The binder covers a patch on a putative acyltransferase from the Terrabacteria group where a loop bearing proline and phenylalanine lies beside an aromatic strand and the polar ends of two helices.

Target sequence: MMIRPARVEDIPKMCNLMFQLTQHEISHRDMENRLNFVNESPFDFLYVCEEKSNIVGVLGFRIRENIEEVSKYGEISVIVVDLENRGKGIGRYLMNYAEQLAKEHGCVGTWLVSGFGREEEAHKFYKQLGYEITGYRFVKRN

Starting design, a 68-residue minibinder: MTEAERRAALLRLLDRMEAVVREKGLGGAEMERWVERIRDPANSVRVMEELLRKFANRYPEAKQVMPR

Backbone model:
């Protein structure tokens, strides 16, 4: 089991995993555009977890520079484990990778936003990994 | 090779890549932001290597000085 940067060949499985995560379809062309954006950004990263040539997870990672102080955080912008591969510790493996990556970028910590759909399960998972709830995200749609 | 020696080698590679990009007339604020990001002393060697590969994706001309 290995985490590596996403490649063009991973696009069909990444689209499937994004659908599992969001319940919205994303085209192969749109996913390729996102991969190109990531590959040409010094602040945005996209990884896959591979097991025996199968893509079993996706991790999106961003560097977030703070304005109010000289520091930066690693944001876990996407994390998804393939439904057929759950219960194998892949989620923890992806989280550990992201946390190590944040340290290797000189980040002061790692953060993420968890949706409300499965709050009890997600909160337990992240709390067991040492995360704390420190605020609320407010959204106003256009 | 020590981590310090590896870092020094990567910084020399970055200098060569930067020179190629400038020689092709492609330097500018965006290129300077990449260089600053890669030079950050807080980066691990692994992060520097990943960022250098991404730099070569953004500026393919720099691939000519990259190791195989």
């Amino acid at each position: 089991m290995m985490i590596r940067p996403a490649r063009v060949e991973d696009i069909p499985k990444m689209c499937n995993l994004m659908f599992q995560l969001t319940q919205h379809e994303i085209s192969h062309r749109d996913m390729e555009n996102r991969l190109n954006f990531v590959n040409e950004s010094p602040f945005d990263f996209l990884y896959v977890c591979e097991e025996k040539s199968n893509i079993v997870g996706v991790l999106g990672f961003r560097i977030r520079e703070n304005i109010e102080e000289v520091s930066k955080y690693g944001e876990i912008s996407v994390i998804v484990v393939d439904l057929e591969n759950r219960g194998k510790g892949i989620g923890r493996y992806l989280m550990n990778y992201a946390e190590q990556l944040a340290k290797e970028h000189g980040c002061v910590g790692t953060w993420l936003v968890s949706g409300f759909g499965r709050e009890e399960e997600a909160h337990k998972f992240y709390k067991q990994l040492g995360y704390e709830i420190t605020g609320y995200r407010f959204v106003k749609r256009n | 090779m020590t981590e310090a020696e590896r870092r020094a080698a990567l910084l020399r590679l970055l200098d060569r890549m930067e020179a190629v990009v400038r020689e092709k007339g492609l330097g500018g604020a965006e290129m300077e932001r990449w260089v600053e990001r890669i030079r950050d002393p807080a980066n691990s060697v692994r992060v520097m290597e990943e960022l250098l590969r991404k730099f070569a994706n953004r500026y393919p001309e720099a691939k000519q000085v990259m190791p195989r």

The binder's second helix lies against the target loop around Pro42 and Phe43. Its third helix crosses target Phe45 and Tyr47, and the loop between these helices passes target Glu104 and His105. All structures and effects on binding described here are computed predictions, not laboratory measurements. Edits always refer to binder positions.

## Mutant 1: p.Ser44Arg and p.Val47Glu

The predicted effect of p.Ser44Arg with p.Val47Glu is strongly unfavorable for binding. In the starting design, binder Ser44 hydrogen-bonds to target Glu104, including backbone to backbone, while binder Val47 rests against target Glu104 and His105. The mutant cannot be placed reliably. Arginine may crowd the loop and glutamate may repel target Glu104, but the pair does not separate these possibilities.

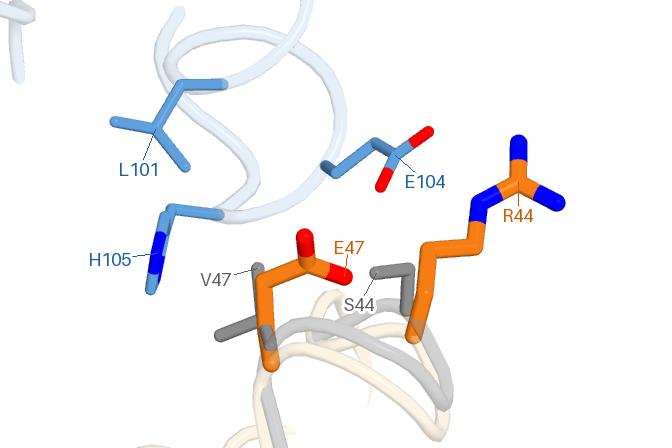
Edits p.Ser44Arg and p.Val47Glu, with old side chains in gray, new ones in orange, and target Leu101, Glu104 and His105 in blue. These views use one predicted model apiece and draw its polar contacts as dashes; the text counts only contacts that most of the models share.

## Mutant 2: p.Asn43His and p.Glu50Phe

Together, p.Asn43His and p.Glu50Phe are a probable impairment, and a large one. Binder Asn43 only grazes the target, whereas binder Glu50 lies against target Phe45 and Tyr47 and hydrogen-bonds to the tyrosine. Phenylalanine cannot keep that bond, which may be why no dependable complex emerges.

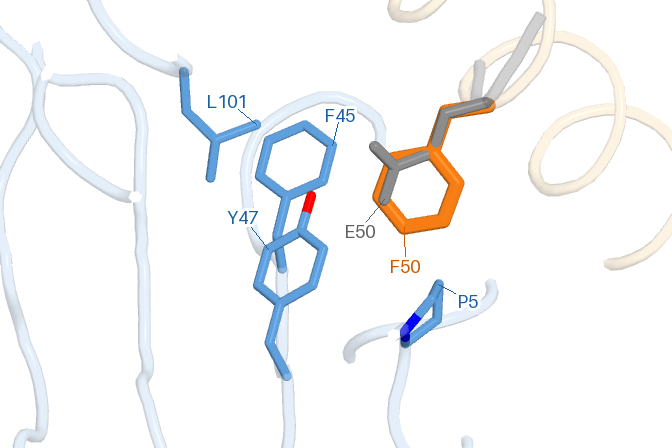
Edit p.Glu50Phe beside target Pro5, Phe45, Tyr47 and Leu101.

## Mutant 3: p.Ser44Lys

If p.Ser44Lys alone is introduced, binding is predicted to weaken sharply. The binder's position becomes uncertain, so the lysine's contacts are unknown. Serine is small enough to hydrogen-bond to target Glu104 while the backbones sit close together, an arrangement that a long side chain probably disrupts even when its charge is complementary.

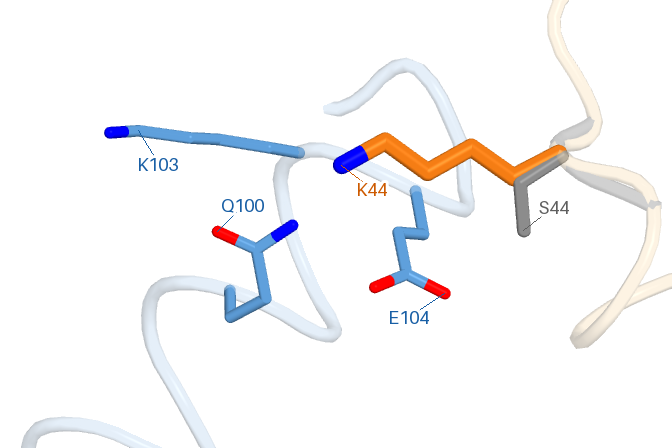
Edit p.Ser44Lys, overlaid on the earlier design's pose, near target Gln100, Lys103 and Glu104.

## Mutant 4: p.Ala29Pro

The binder is modified through p.Ala29Pro, and its predicted affinity holds steady. Neither residue makes a lasting contact with the target. Proline often disturbs helices, but seems tolerated at this point in the second helix. The edit is not kept.

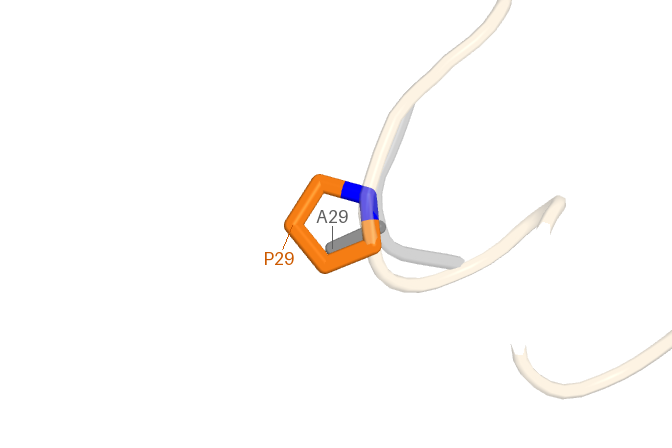
Edit p.Ala29Pro, with no target residue near enough to draw.

## Mutant 5: p.Val47Leu and p.Lys54Ile

The variant with p.Val47Leu and p.Lys54Ile is modelled to engage the target far less strongly than the running best. Binder Lys54 hydrogen-bonds to the backbone of target Val38, Ser41 and Asp44, and lies along target Asn39 and Phe45. Isoleucine has no side-chain donor to replace those bonds. That could explain the lack of a settled binding mode, although the larger leucine at binder position 47 may also fit poorly.

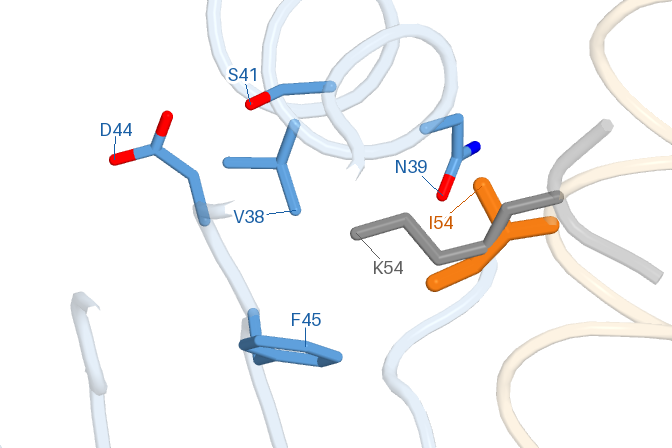
Edit p.Lys54Ile among target Val38, Asn39, Ser41, Asp44 and Phe45.

## Mutant 6: p.Asp40Leu and p.Lys54Ala

For p.Asp40Leu with p.Lys54Ala, the computed effect is highly unfavorable. Leucine cannot form the salt bridge that binder Asp40 makes with target Lys72, and alanine has neither the reach nor the amine of binder Lys54. Either loss could leave the binder without a clear docking position.

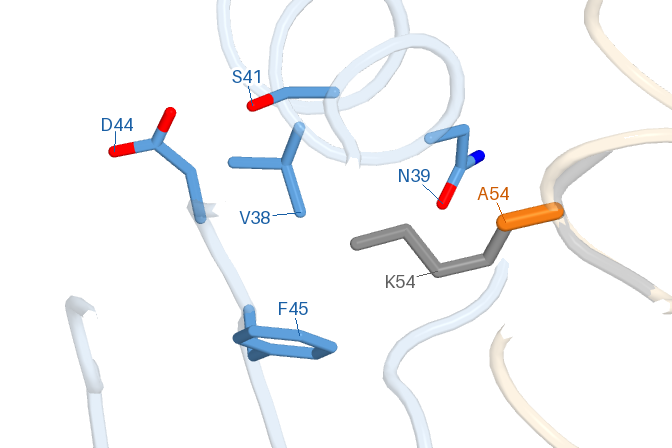
Edit p.Lys54Ala, overlaid on the earlier design's pose, near target Val38, Ser41 and Asp44.

## Mutant 7: p.Trp34Lys and p.Arg37Asn

Combining p.Trp34Lys and p.Arg37Asn gives a severe predicted impairment. Binder Trp34 covers target Glu40, Ser41 and Pro42. Binder Arg37 lies over target Pro42 and Phe43, hydrogen-bonding to the proline's backbone and to target His105. The mutant has no trustworthy placement, perhaps because the smaller polar replacements cover this partly nonpolar loop poorly.

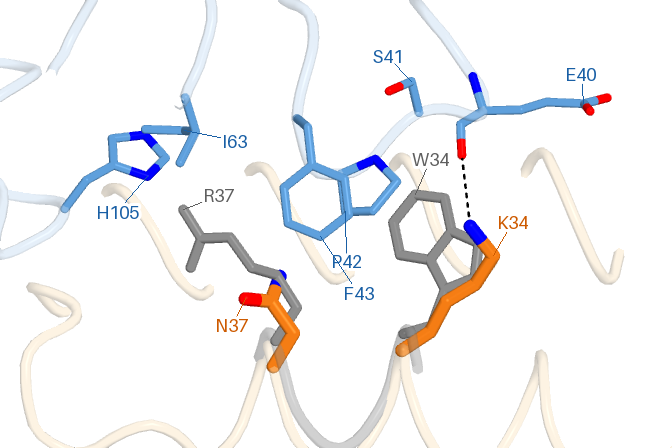
Edits p.Trp34Lys and p.Arg37Asn near target Glu40, Ser41, Pro42, Phe43 and His105.

## Mutant 8: p.Arg33Phe and p.Glu50Lys

If p.Arg33Phe and p.Glu50Lys are introduced, binding is expected to weaken greatly. Binder Arg33 has no stable target contact in the starting design, so suspicion falls on position 50, where lysine reverses the charge and cannot accept a hydrogen bond from target Tyr47. The modelled complex is too uncertain to confirm this.

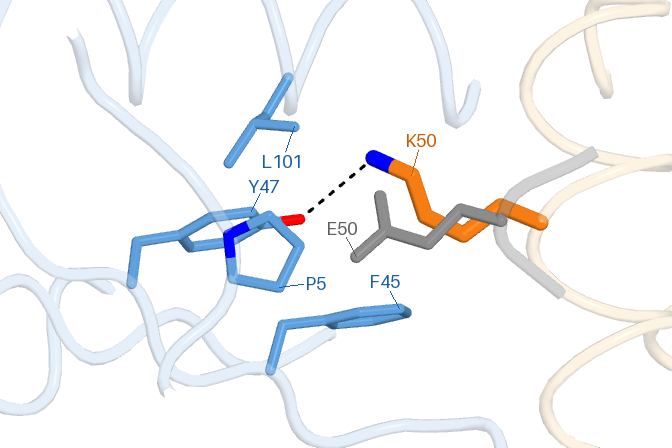
Edit p.Glu50Lys beside target Pro5, Phe45, Tyr47 and Leu101.

## Mutant 9: p.Val47His and p.Lys54Ser

With p.Val47His and p.Lys54Ser, the binder's computed affinity falls steeply. No reliable arrangement is found. Serine can donate a hydrogen bond but is probably too short to reach the target backbone as lysine does, and histidine may crowd the space valine occupies against target Glu104 and His105.

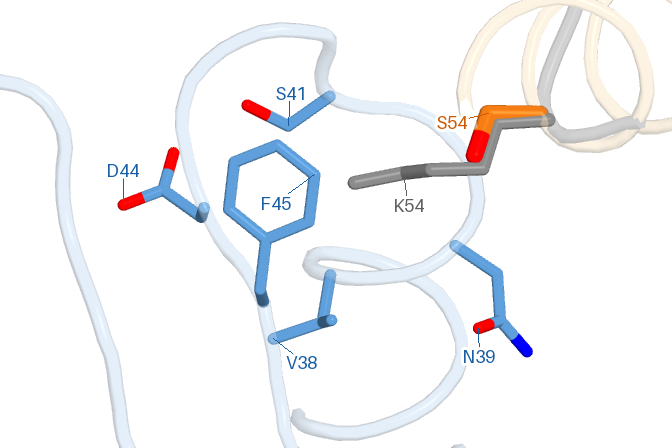
Edit p.Lys54Ser, overlaid on the earlier design's pose, near target Val38, Ser41 and Asp44.

## Mutant 10: p.Asn43Val

The p.Asn43Val variant is predicted to engage the target about as strongly as the running best. Valine settles against target His105, which asparagine only brushes, but binder Arg37 loses its packing against target Pro42. The gain and loss may cancel, and the starting design remains the running best.

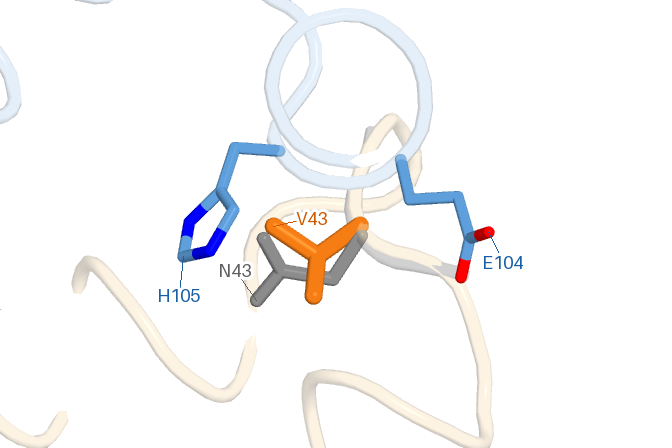
Edit p.Asn43Val next to target Glu104 and His105.

## Mutant 11: p.Arg46Lys and p.Leu51Lys

The modelled effect of p.Arg46Lys with p.Leu51Lys is very unfavorable for binding. Binder Arg46 hydrogen-bonds to target Tyr97 and forms a salt bridge with target Glu104, while binder Leu51 sits against target Pro42 and Phe45. The mutant's contacts cannot be assigned. A charge on that nonpolar patch is plausibly costly, though lysine at position 46 may also fail to reproduce arginine's bonding.

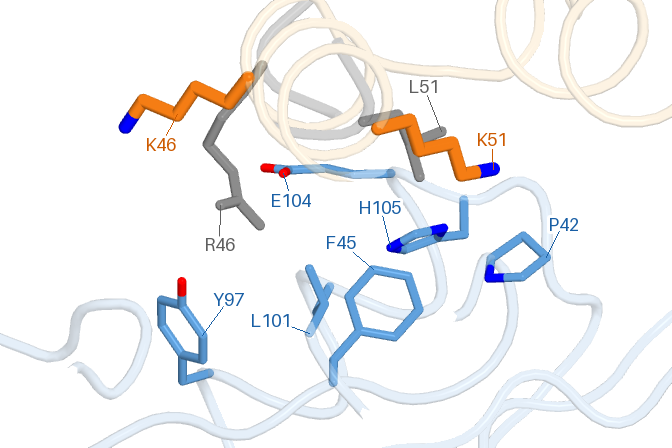
Edits p.Arg46Lys and p.Leu51Lys near target Pro42, Phe45, Tyr97 and Glu104.

## Mutant 12: p.Ala42Lys and p.Lys54Met

The pair p.Ala42Lys and p.Lys54Met is a major predicted impairment. Binder Ala42 only skims target Glu104, His105 and Gly106. Methionine keeps much of the length of binder Lys54 without its amine, so the failure to dock convincingly suggests that shape is insufficient there. The new lysine in the binder's loop could contribute too.

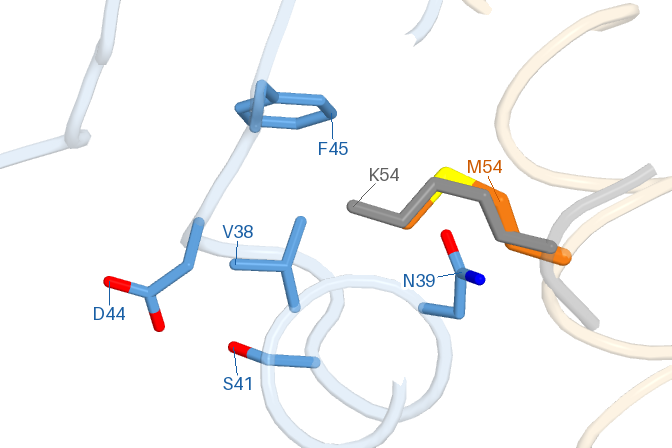
Edit p.Lys54Met among target Val38, Asn39, Ser41, Asp44 and Phe45.

## Mutant 13: p.Ala42Asn and p.Ser44Lys

If p.Ala42Asn accompanies p.Ser44Lys, binding is predicted to be much weaker than for the running best. The binder again lacks a well-defined position. Since p.Ser44Lys does this alone, asparagine apparently cannot make up for the serine's fit against target Glu104.

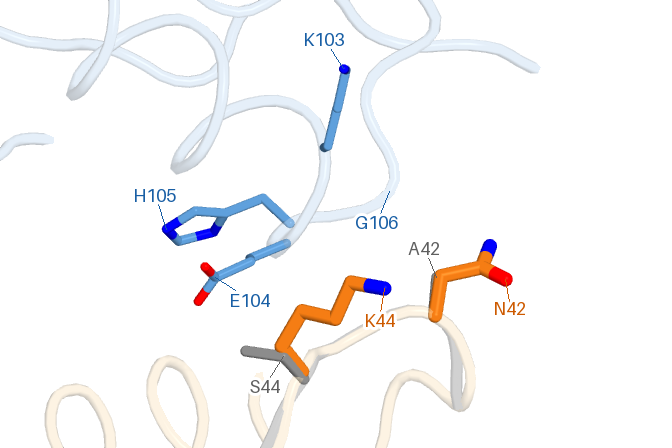
Edits p.Ala42Asn and p.Ser44Lys, overlaid on the earlier design's pose, near target Lys103, Glu104, His105 and Gly106.

## Mutant 14: p.Arg33Phe and p.Asn43Thr

The binder takes p.Arg33Phe and p.Asn43Thr, and its modelled affinity stays about level. The phenylalanine finds no steady partner, and the threonine grazes target Glu104. Binder Asn57 gains a hydrogen bond to the backbone of target Asn39, while binder Arg37 and Leu51 lose their packing against target Pro42 and binder Asp40 loses its salt bridge. Neither edit is kept, but tolerance of p.Arg33Phe here further implicates p.Glu50Lys in mutant 8.

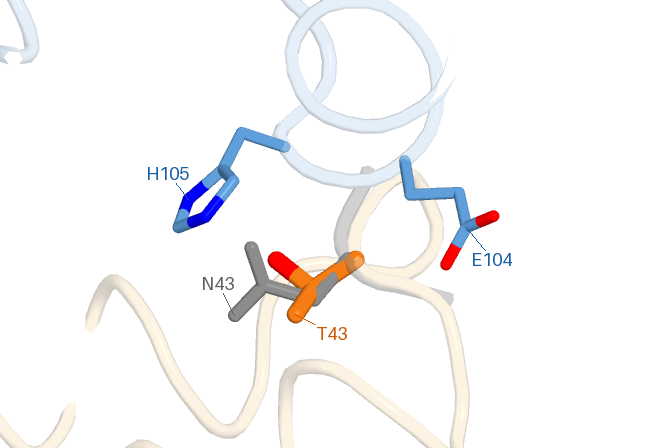
Edit p.Asn43Thr next to target Glu104 and His105.

## Mutant 15: p.Arg37Asn

The p.Arg37Asn variant is computed to bind about as strongly as the running best. Asparagine gives up arginine's hydrogen bonds and scarcely reaches target Pro42 and Phe43, while binder Asn57 again bonds to the backbone of target Asn39. The arginine thus appears dispensable, which points to p.Trp34Lys, alone or in combination, as the problem in mutant 7. The starting design stays in place.

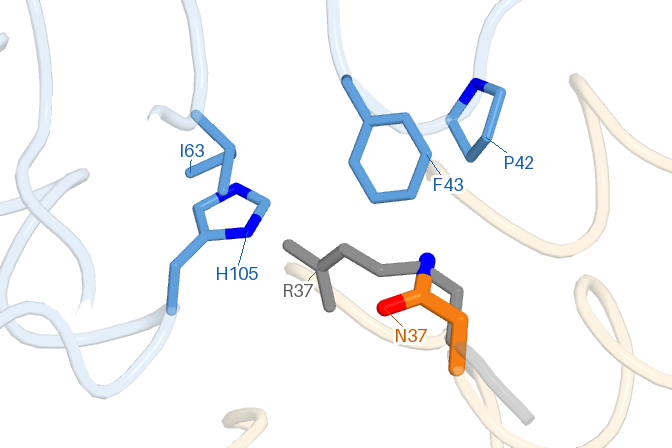
Edit p.Arg37Asn near target Pro42, Phe43, Ile63 and His105.

## Mutant 16: p.Trp34Phe

The predicted effect of p.Trp34Phe is favorable for binding. The smaller ring stays against target Ser41 and Pro42 but no longer covers target Glu40. Binder Asn57 gains its bond to the backbone of target Asn39, and binder Arg37 is no longer near the like charge of target Lys72. Because the Asn57 bond also appears in neutral mutants, a neater ring fit or reduced repulsion is the likelier explanation. This mutant becomes the running best.

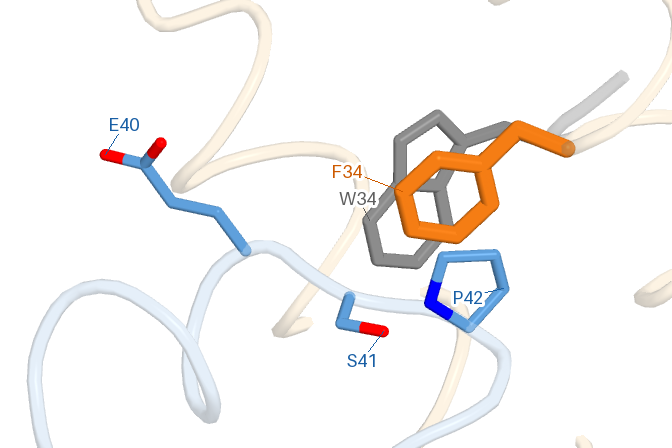
Edit p.Trp34Phe beside target Glu40, Ser41 and Pro42.

## Mutant 17: p.Lys54Trp and p.Asn57Gln

Adding p.Lys54Trp and p.Asn57Gln to the new running best brings a large computed impairment. Both original residues hydrogen-bond to the target backbone, and the mutant has no credible bound arrangement. Tryptophan is probably too bulky and rigid to stand in for lysine, while the longer glutamine may misalign the bond to target Asn39.

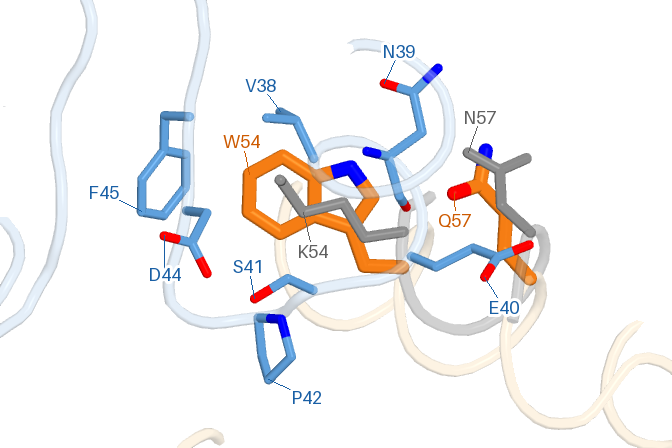
Edits p.Lys54Trp and p.Asn57Gln near target Val38, Asn39, Ser41, Asp44 and Phe45.

## Mutant 18: p.Arg37Ile and p.Asn43Val

If p.Arg37Ile and p.Asn43Val are introduced, binding is predicted to improve. Isoleucine preserves the packing against target Pro42 and Phe43 but drops the hydrogen bond to target His105, against which the new valine now rests. Nonpolar side chains plausibly suit these rings. Although p.Asn43Val is neutral in the starting design, neither edit is tested singly alongside binder Phe34, so the credit belongs to the pair. Both join p.Trp34Phe in the running best.

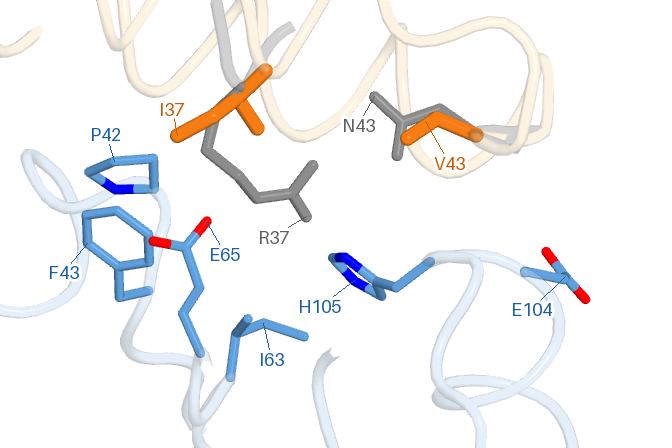
Edits p.Arg37Ile and p.Asn43Val near target Pro42, Phe43, Glu104 and His105.

## Mutant 19: p.Arg33Tyr and p.Leu51Ile

The binder is modified through p.Arg33Tyr and p.Leu51Ile, and its predicted affinity falls. In the running best, binder Arg33 now forms a salt bridge with target Glu65, which tyrosine trades for contact with target Phe43. Isoleucine at binder position 51 still meets target Pro42 and Phe45. The lost charge pair may be responsible, or isoleucine's different branching may fit less well. Neither edit is kept.

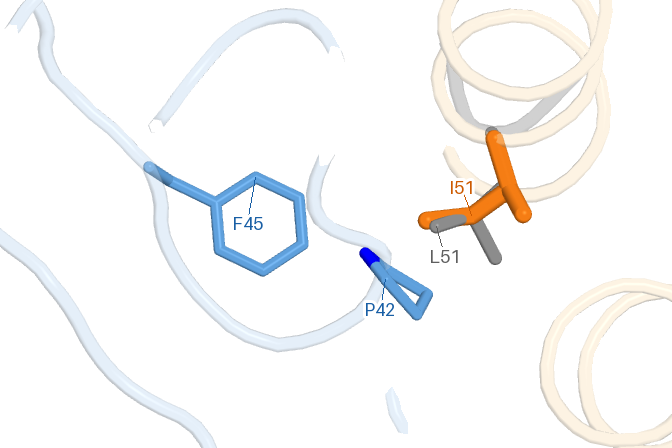
Edit p.Leu51Ile beside target Pro42 and Phe45.

## The resulting design and what the target wants

The overall best is mutant 18, carrying p.Trp34Phe, p.Arg37Ile and p.Asn43Val. Its predicted binding is far better than that of the starting design, and its interface is modelled with confidence.

Final sequence: MTEAERRAALLRLLDRMEAVVREKGLGGAEMERFVEIIRDPAVSVRVMEELLRKFANRYPEAKQVMPR

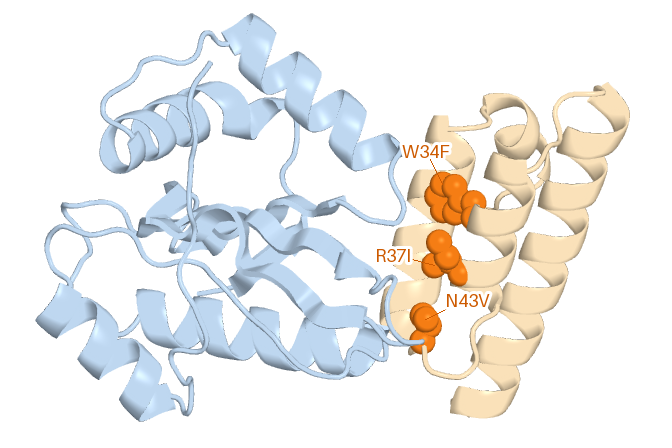
The whole final complex, with the target in pale blue, the binder in pale orange, and the side chains changed from the start as orange spheres.

The predictions favor compact nonpolar side chains over the target's rings: binder Phe34 on target Pro42, binder Ile37 on target Pro42 and Phe43, binder Leu51 on target Pro42 and Phe45, and binder Val43 and Val47 on target His105.

They also favor keeping the polar anchors. The small binder Ser44, bonded to target Glu104, has the most direct support. Binder Lys54 supplies a long donor to the target backbone, binder Glu50 an acceptor for target Tyr47, and binder Arg46 a link to target Tyr97 and Glu104, though these are tested only in paired edits. The best design also has salt bridges from binder Arg33 and Asp40 to target Glu65 and Lys72, respectively.

On the binder, the predictions argue against a long basic residue at position 44 and, less directly, against replacing Lys54 or Glu50, enlarging Val47, or placing a charge at position 34, 47 or 51.